# Side-chain changes in a minibinder against interleukin-1 family member 10

Target, interleukin-1 family member 10 from Sorex: MCSLPMARYYIIKDKDQKALYIRGDQLLAGNPETDNFCAEKICVLPNRELERTKFPIFLGTHGGSRCLACVKTEEGPSLQLEDVNIEDLYKGGEQTTRFTFFQKSLGSAFRLESAAWPGWFLCSPAKSQELVGLTQETEPSTLTEFYFEQSR

Starting binder, 92 residues: GLKEEAKKLIRELIEFIDEYVKNVQMYIILDYYLDALEDDEPLDLKEIEELDKMFKKRLEINKDNLSKYYYKEVKRRSKKIFKLLKEIAKSQ

The predicted pose of the binder on its target:
Amino acid sequence: MCSLPMARYYIIKDKDQKALYIRGDQLLAGNPETDNFCAEKICVLPNRELERTKFPIFLGTHGGSRCLACVKTEEGPSLQLEDVNIEDLYKGGEQTTRFTFFQKSLGSAFRLESAAWPGWFLCSPAKSQELVGLTQETEPSTLTEFYFEQSR
Amino acid sequence: GLKEEAKKLIRELIEFIDEYVKNVQMYIILDYYLDALEDDEPLDLKEIEELDKMFKKRLEINKDNLSKYYYKEVKRRSKKIFKLLKEIAKSQ
């Protein structure tokens, strides 16, 4: 029998203090003080089937009805929102790897490495109101370090 | 028993951290063990030892942003919790 934990919610910000938000099917980063949006309260649950010392986690929208996924495209690994309940991912099984990020600490910040695509990290663009994506971190204009601010 | 005491102490520390120290990985570690104890999952001693070190490291990163009292309380409570988790793991 698998008990479900109380999910915790975070406002996630990059090193330039841009907060992650959702518009339609897109995850974007913007300045919460000047741009017209509400920061998304990102739902976080662990992937219990992987080595816990690597901090494997799932990242869902508020309420947990959609989750960030790292999927293969012709242009390489790409970040997408998929309609899957984060609690179903928490229960485990097949097809959880594309939703898994290893949360790697770097001081008080974290990098989020795709479990499905080793060496690919969640990245925030330098300019506000642009897409959050995945990068191999060779581009100096990309931001791969994030702060998790607990929210109710 | 040991499992019920560990669960109680973990819940109390989570509430304490909510008021004073907020670090995502400290919560993740505590939630891991609360869930594992609730589900009667076997505990891995080497994993506990590593996560104990990582919990302390996260607390130290936030040390200067905390009063001396709150830092010492989180440290004291977590030490008791990890000691219990190690005892449980050794008994399995």

The target site combines strand residues, including R8, Y10, V44, Q103, F110, F148 and Q150, with loop residues F55, G107 and S108 and helical R52 and T53. The binder meets it mainly through its second and third helices. All structures and binding effects described here come from computation, not experiment.

Each variant is made from, and compared with, the reference, meaning the best design so far. Numbered positions are the binder's, while residues written like F55 are the target's unless marked otherwise.

## E to L at position 38, D to W at position 39

Predicted binding is essentially unchanged, and the starting design remains the reference. At position 38 in helix 2, either residue only grazes S3. Tryptophan at 39 trades a backbone hydrogen bond with S3 and a salt bridge with R48 for packing on M1 and C2. Binder D35 picks up the R48 bridge, which may compensate.

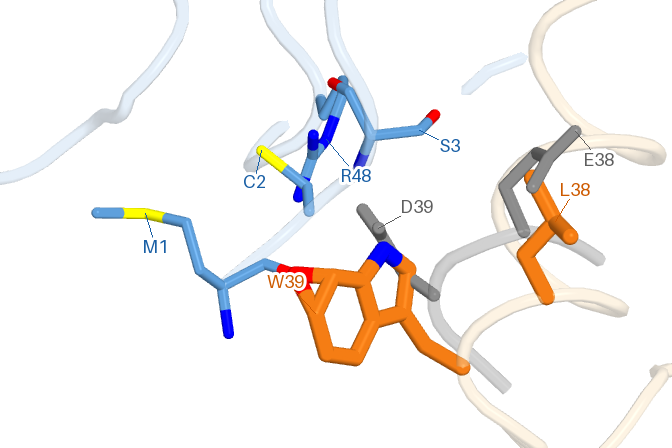
Positions 38 and 39 near target M1, C2, S3 and R48, with old side chains gray, new ones orange and target residues blue. Throughout, dashed lines are the polar contacts of just the one model drawn; the text goes by what most predictions agree on, which may be fewer bonds.

## Q to T at position 25, D to Y at position 35

These helix 2 changes are predicted to impair binding and are dropped. Glutamine at 25 hydrogen-bonds to both the backbone and side chain of Q103, whereas the shorter threonine keeps only the packing on F55 and F110. Tyrosine at 35 gives up a hydrogen bond to Y90 for one to the M6 backbone and adds packing on L45 and P46, evidently without offsetting the losses.

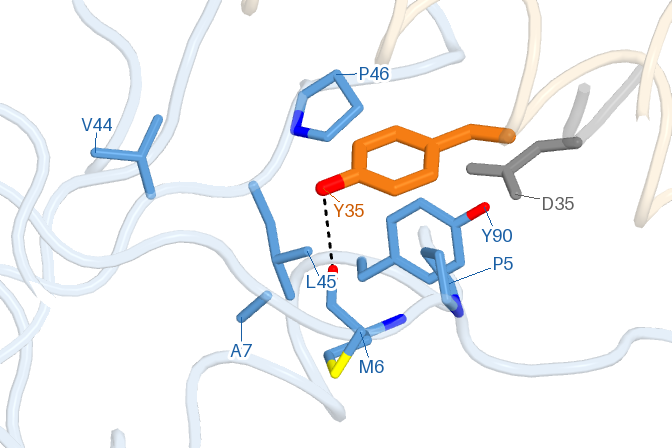
D to Y at position 35, with target P5, M6, L45, P46 and Y90.

## I to T at position 14, L to H at position 51

Predicted binding is reduced, so the reference stands. Position 14 in helix 1 has little contact with R8 either way. In helix 3, leucine at 51 lies against R52 and T53, but histidine retains only T53. A polar ring may suit this spot less well, although threonine could also destabilize helix 1.

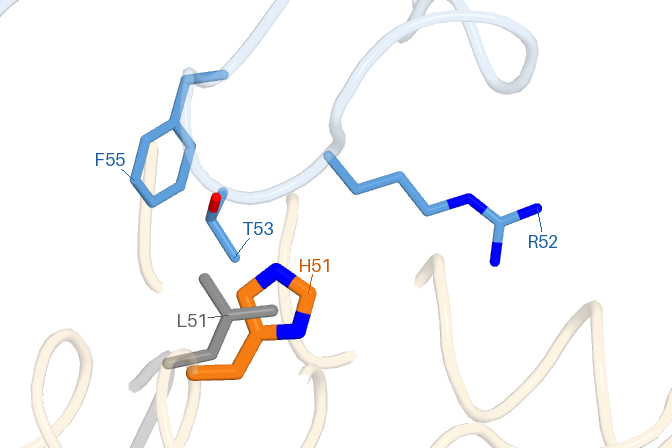
L to H at position 51, with target R52, T53 and F55.

## Q to E at position 25, L to A at position 51

Predicted binding is sharply reduced, and the variant is discarded. No reliable bound arrangement emerges, so its contacts cannot be read. Chemically, glutamate lacks the amide donor that glutamine offers Q103 and brings charge beside two phenylalanines, while alanine removes most of the side chain that covers R52 and T53.

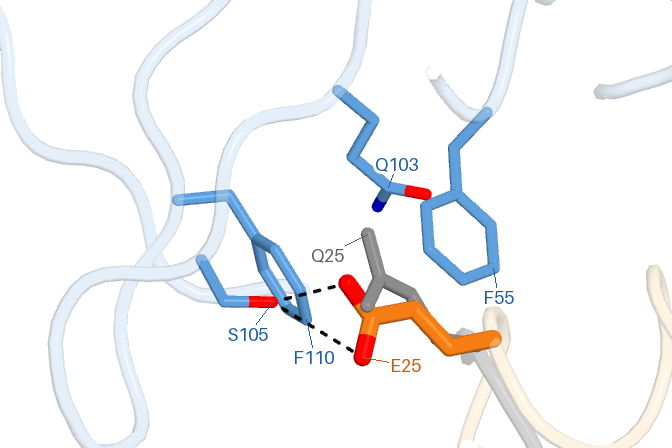
Q to E at position 25, with target F55, Q103, S105 and F110.

## V to I at position 24, I to M at position 28, L to F at position 51

Predicted binding is improved, and this variant becomes the reference. Isoleucine at 24 in helix 2 keeps valine's contacts with Y10, F110 and F148 and adds V44 and Q103. One turn along, methionine at 28 reaches I57 as well as F55. Phenylalanine at 51 adds F55 to R52 and T53. Fuller coverage of the nonpolar surface is the likely reason, though no single change can be credited.

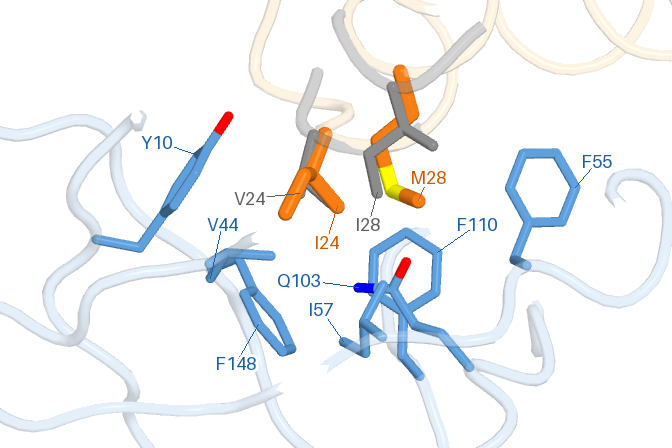
V to I at position 24 and I to M at position 28, with target Y10, V44, F55, I57, F110 and F148.

## N to E at position 23, M to I at position 54

This pair is predicted to improve binding and is carried forward. Loop position 23 stays at the fringe of F110. In helix 3, isoleucine at 54 keeps methionine's contact with F55 but loses T53. Nearby, binder R58 gains packing on F110 and a hydrogen bond to the G107 backbone, and elsewhere binder E41 bridges to R48. Any benefit may be indirect, since the changed residues gain no contacts.

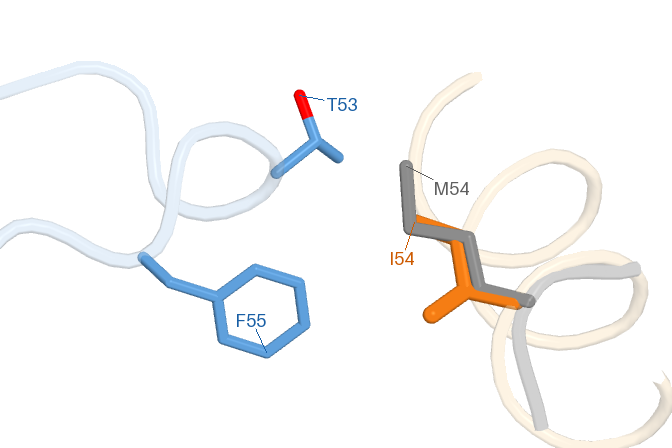
M to I at position 54, with target T53 and F55.

## F to E at position 51, R to H at position 58

The prediction is for greatly impaired binding, and neither change is kept. Glutamate at 51 forms a salt bridge with R52 but leaves F55. Histidine at 58, also in helix 3, still touches F110 but loses arginine's hydrogen bonds to S105 and G107. The new charge pair apparently cannot make up for these losses.

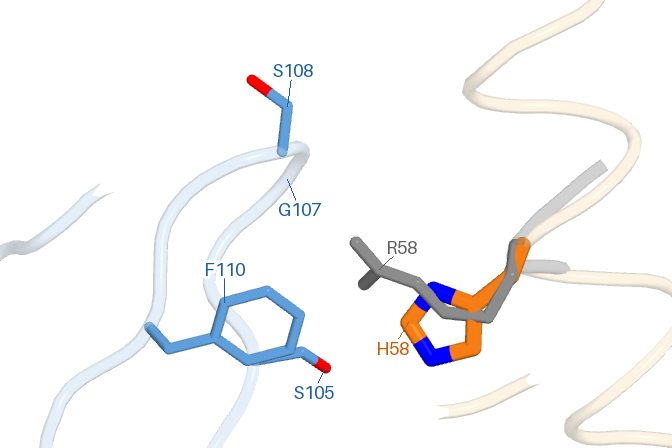
R to H at position 58, with target S105, G107, S108 and F110.

## Q to F at position 25, F to I at position 51, R to F at position 58

Predicted binding is heavily reduced, leaving the reference in place. Both new phenylalanines pack on F110, but their side chains cannot form the hydrogen bonds to Q103, S105 and G107. Isoleucine at 51 keeps T53 and F55 and loses R52. The polar groups bordering this aromatic patch probably need partners that hydrophobic bulk cannot supply.

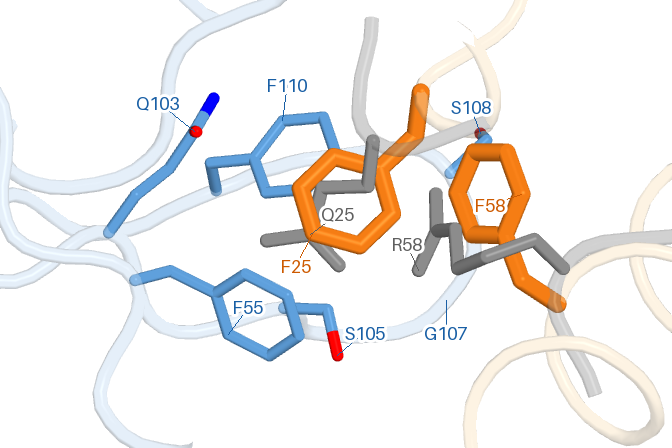
Q to F at position 25 and R to F at position 58, with target F55, Q103, S105, G107 and F110.

## K to N at position 22, E to Y at position 41

These loop changes leave predicted binding about the same and are not adopted. Lysine at 22 hardly engages the target, whereas asparagine hydrogen-bonds to the backbone of F148 and Q150. Tyrosine at 41 gives up the R48 salt bridge and merely brushes R52. The gain and loss may cancel, or both may matter little.

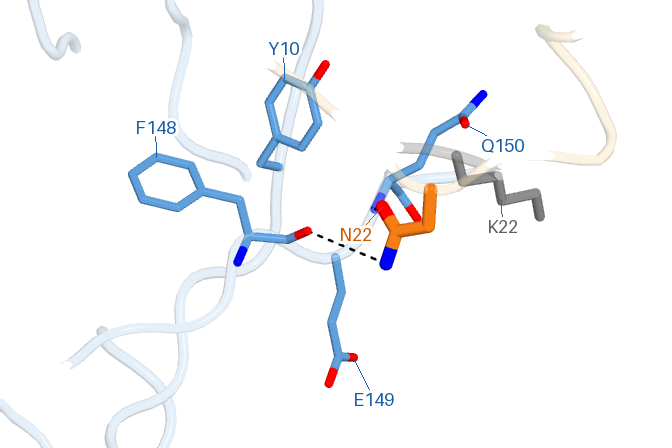
K to N at position 22, with target F148, E149 and Q150.

## I to A at position 54, R to D at position 58

A large reduction in binding is predicted, and the reference is retained. Neither short side chain holds a steady contact, so these positions lose F55, S105, G107 and F110. Binder Q25 also loses a hydrogen bond to Q103. This part of helix 3 seems to need longer side chains to reach the target.

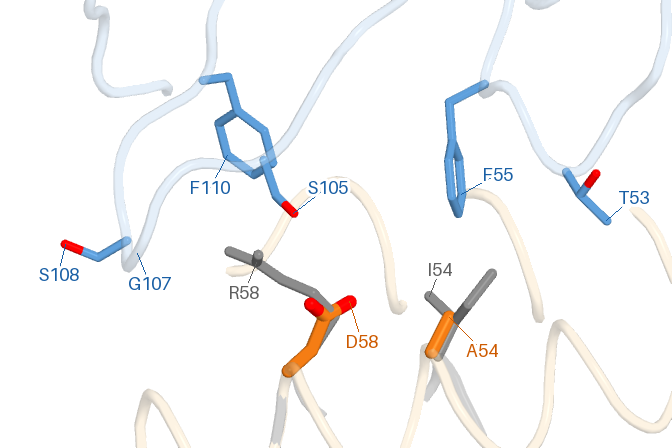
I to A at position 54 and R to D at position 58, with target F55, S105, G107 and F110.

## Y to L at position 27, Y to E at position 32

With these helix 2 changes, predicted binding is improved, giving a new reference. Leucine at 27 keeps the packing on R8 but releases Q150. Glutamate at 32 rests on P46, replacing tyrosine's packing and hydrogen bond with R52. Binder D18 gains a salt bridge with R8 and a backbone hydrogen bond to Q150, and binder K22 packs on Q150. Removing the ring at 27 may let these neighbors settle closer, though its effect is not isolated.

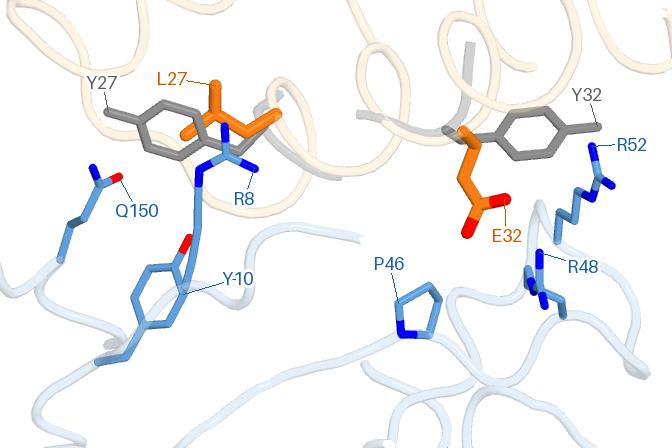
Y to L at position 27 and Y to E at position 32, with target R8, P46, R52 and Q150.

## L to E at position 27, M to N at position 28, I to W at position 29

Together these are predicted to impair binding severely, and they are set aside. Glutamate at 27 adds a hydrogen bond to Y10, and tryptophan at 29 extends from F55 to P56 and I57. However, asparagine at 28 loses methionine's packing on F55 and I57, and binder I24 loses Y10. Disruption of the hydrophobic center plausibly outweighs the additions.

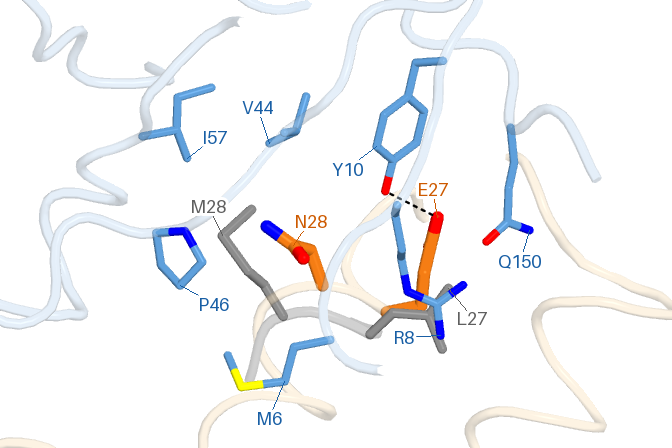
L to E at position 27 and M to N at position 28, with target R8, Y10, V44 and I57.

## E to M at position 23, E to L at position 50

Predicted binding is much reduced, so both glutamates stay. Methionine at 23 loses only marginal contact with F110 and Q150, and leucine at 50 in helix 3 packs on T53 just as glutamate does. The contacts do not explain so large an effect.

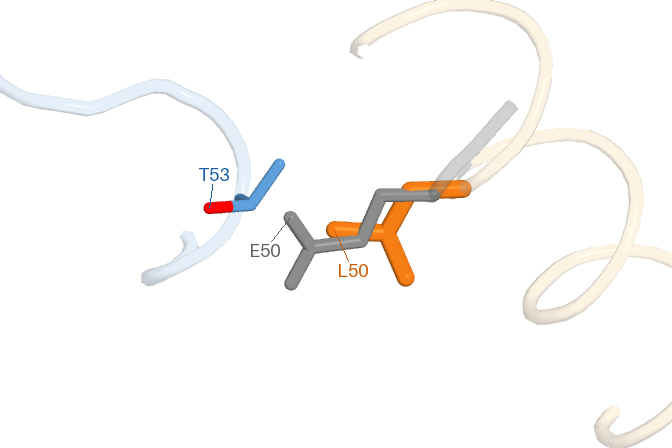
E to L at position 50, with target T53.

## I to Y at position 24, Q to V at position 25, E to L at position 50

This variant is predicted to bind far more weakly and is not kept. Tyrosine at 24 gains a hydrogen bond to Q103 but loses V44, while valine at 25 forfeits both of glutamine's bonds to Q103. Binder M28 also loses I57, suggesting a poorer fit of helix 2. Leucine at 50 again touches T53 and may share responsibility.

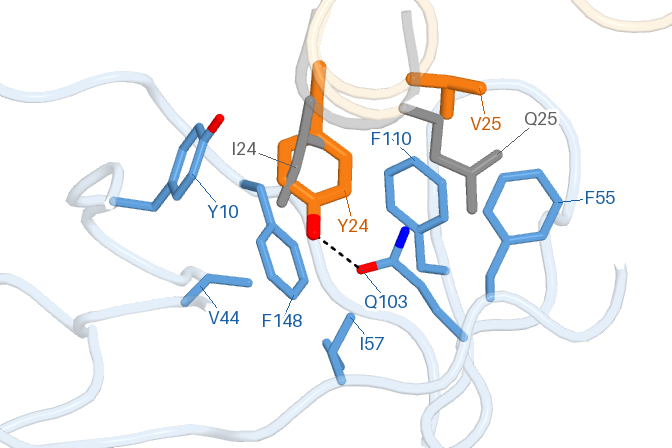
I to Y at position 24 and Q to V at position 25, with target Y10, V44, F55, Q103 and F110.

## K to Y at position 22, I to K at position 24, L to M at position 27

Predicted binding is strongly reduced, and the reference holds. Tyrosine at 22 shifts from Q150 to Y147 and E149, while methionine at 27 preserves the R8 contact. Lysine at 24 loses F110 and puts a charge among Y10, V44 and F148, where it is probably costly to bury. Binder Q25 also loses a hydrogen bond to Q103.

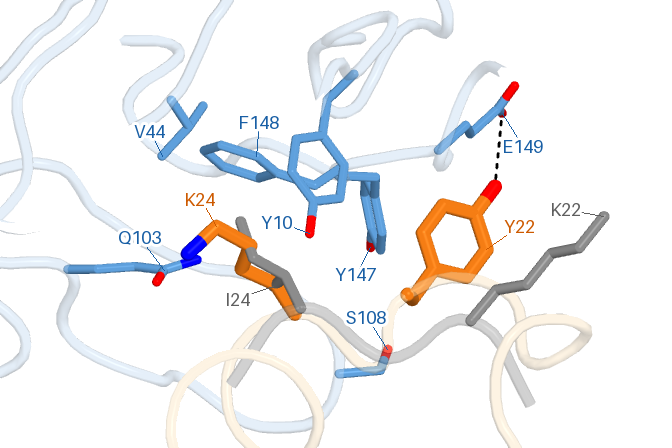
K to Y at position 22 and I to K at position 24, with target Y10, V44, Y147, F148 and E149.

## E to P at position 41, I to R at position 61

These changes are predicted to impair binding and are dropped. Proline at 41 replaces the reference's salt bridge to R52 with a backbone hydrogen bond. In helix 3, arginine at 61 touches G107 but not S108, whereas isoleucine covers both. Either loss could contribute.

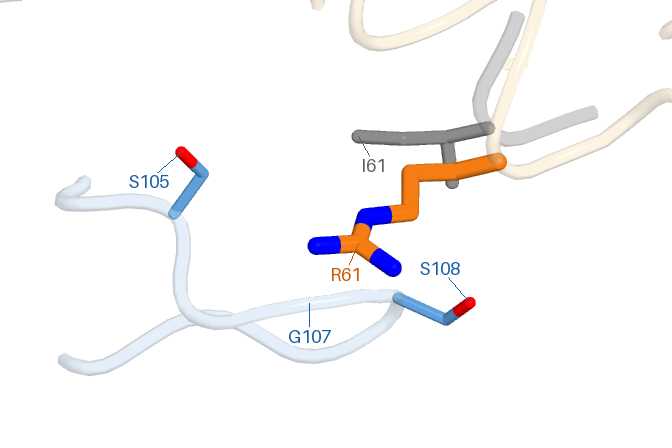
I to R at position 61, with target S105, G107 and S108.

## I to E at position 54, R to F at position 58

Predicted binding is steeply reduced, and the variant is discarded. Glutamate at 54 leaves F55 and finds no steady partner. Phenylalanine at 58 packs on F55 instead, but gives up S105, G107 and F110. The result again suggests that aromatic packing cannot replace arginine's hydrogen bonds.

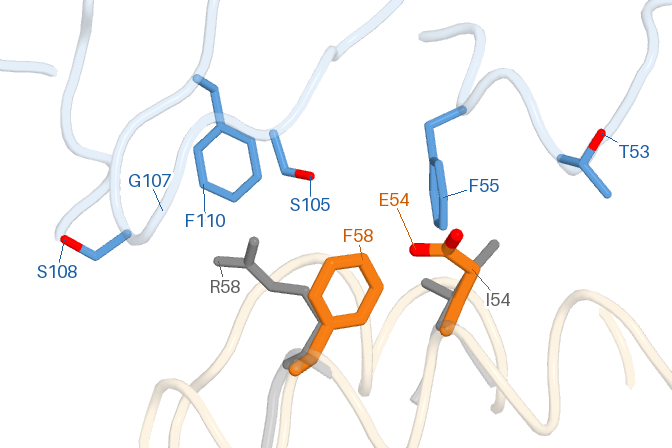
I to E at position 54 and R to F at position 58, with target F55, S105, G107 and F110.

## K to R at position 22, L to K at position 27, I to A at position 29

Predicted binding is reduced, so the reference remains. Arginine at 22 still packs on Q150 but approaches R152, and lysine at 27 sits against R8, which loses its salt bridge with binder D18. Alanine at 29 no longer reaches F55. Charge repulsion and lost packing are both plausible causes.

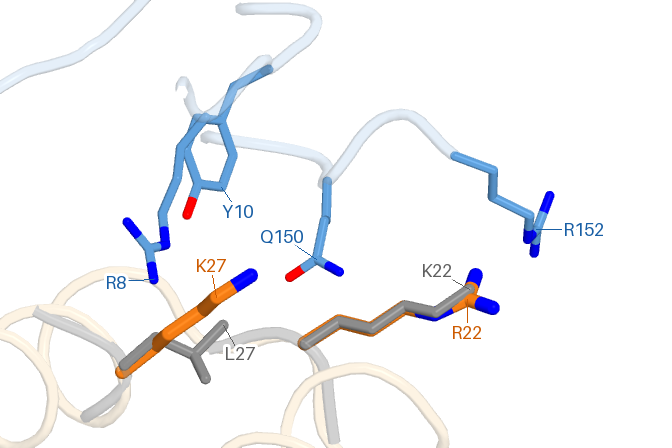
K to R at position 22 and L to K at position 27, with target R8, Q150 and R152.

## The final design and what the target favors

The best design overall carries N to E at position 23, V to I at 24, Y to L at 27, I to M at 28, Y to E at 32, L to F at 51 and M to I at 54. Its predicted binding is greatly improved over the start, and its interface is modelled with confidence.

Final binder: GLKEEAKKLIRELIEFIDEYVKEIQMLMILDEYLDALEDDEPLDLKEIEEFDKIFKKRLEINKDNLSKYYYKEVKRRSKKIFKLLKEIAKSQ

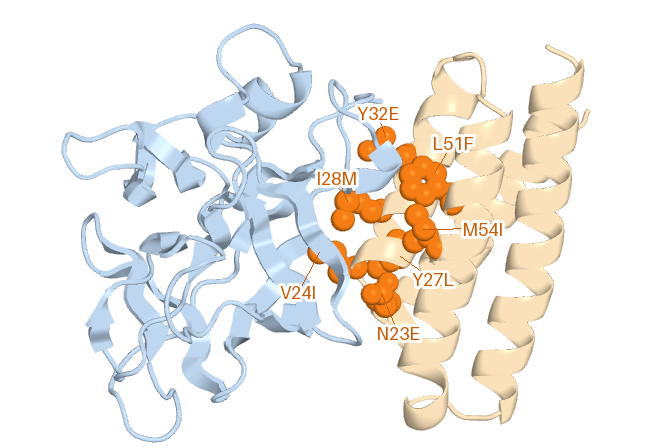
The final complex, with the target pale blue, the binder pale orange and side chains that differ from the start as orange spheres.

The predictions favor a well-filled hydrophobic center, with isoleucine at 24 against Y10, V44, F110 and F148, and nonpolar side chains at 28, 29, 51 and 54 around F55. Beside it, they favor glutamine at 25, bonding to Q103, and arginine at 58, bonding to S105 and G107. Every variant replacing either has reduced predicted binding, although always alongside other changes.

At the rim, the favored arrangement pairs binder D18 and D31 with R8, and binder E41 and E47 with R52. It places leucine at 27 against R8 and isoleucine at 61 over G107 and S108, and keeps glutamate at 50 for reasons the contacts leave unclear. The predictions argue against charged or small side chains in the hydrophobic center, positive charge near R8, and trading the hydrogen bonds at 25 and 58 for packing alone.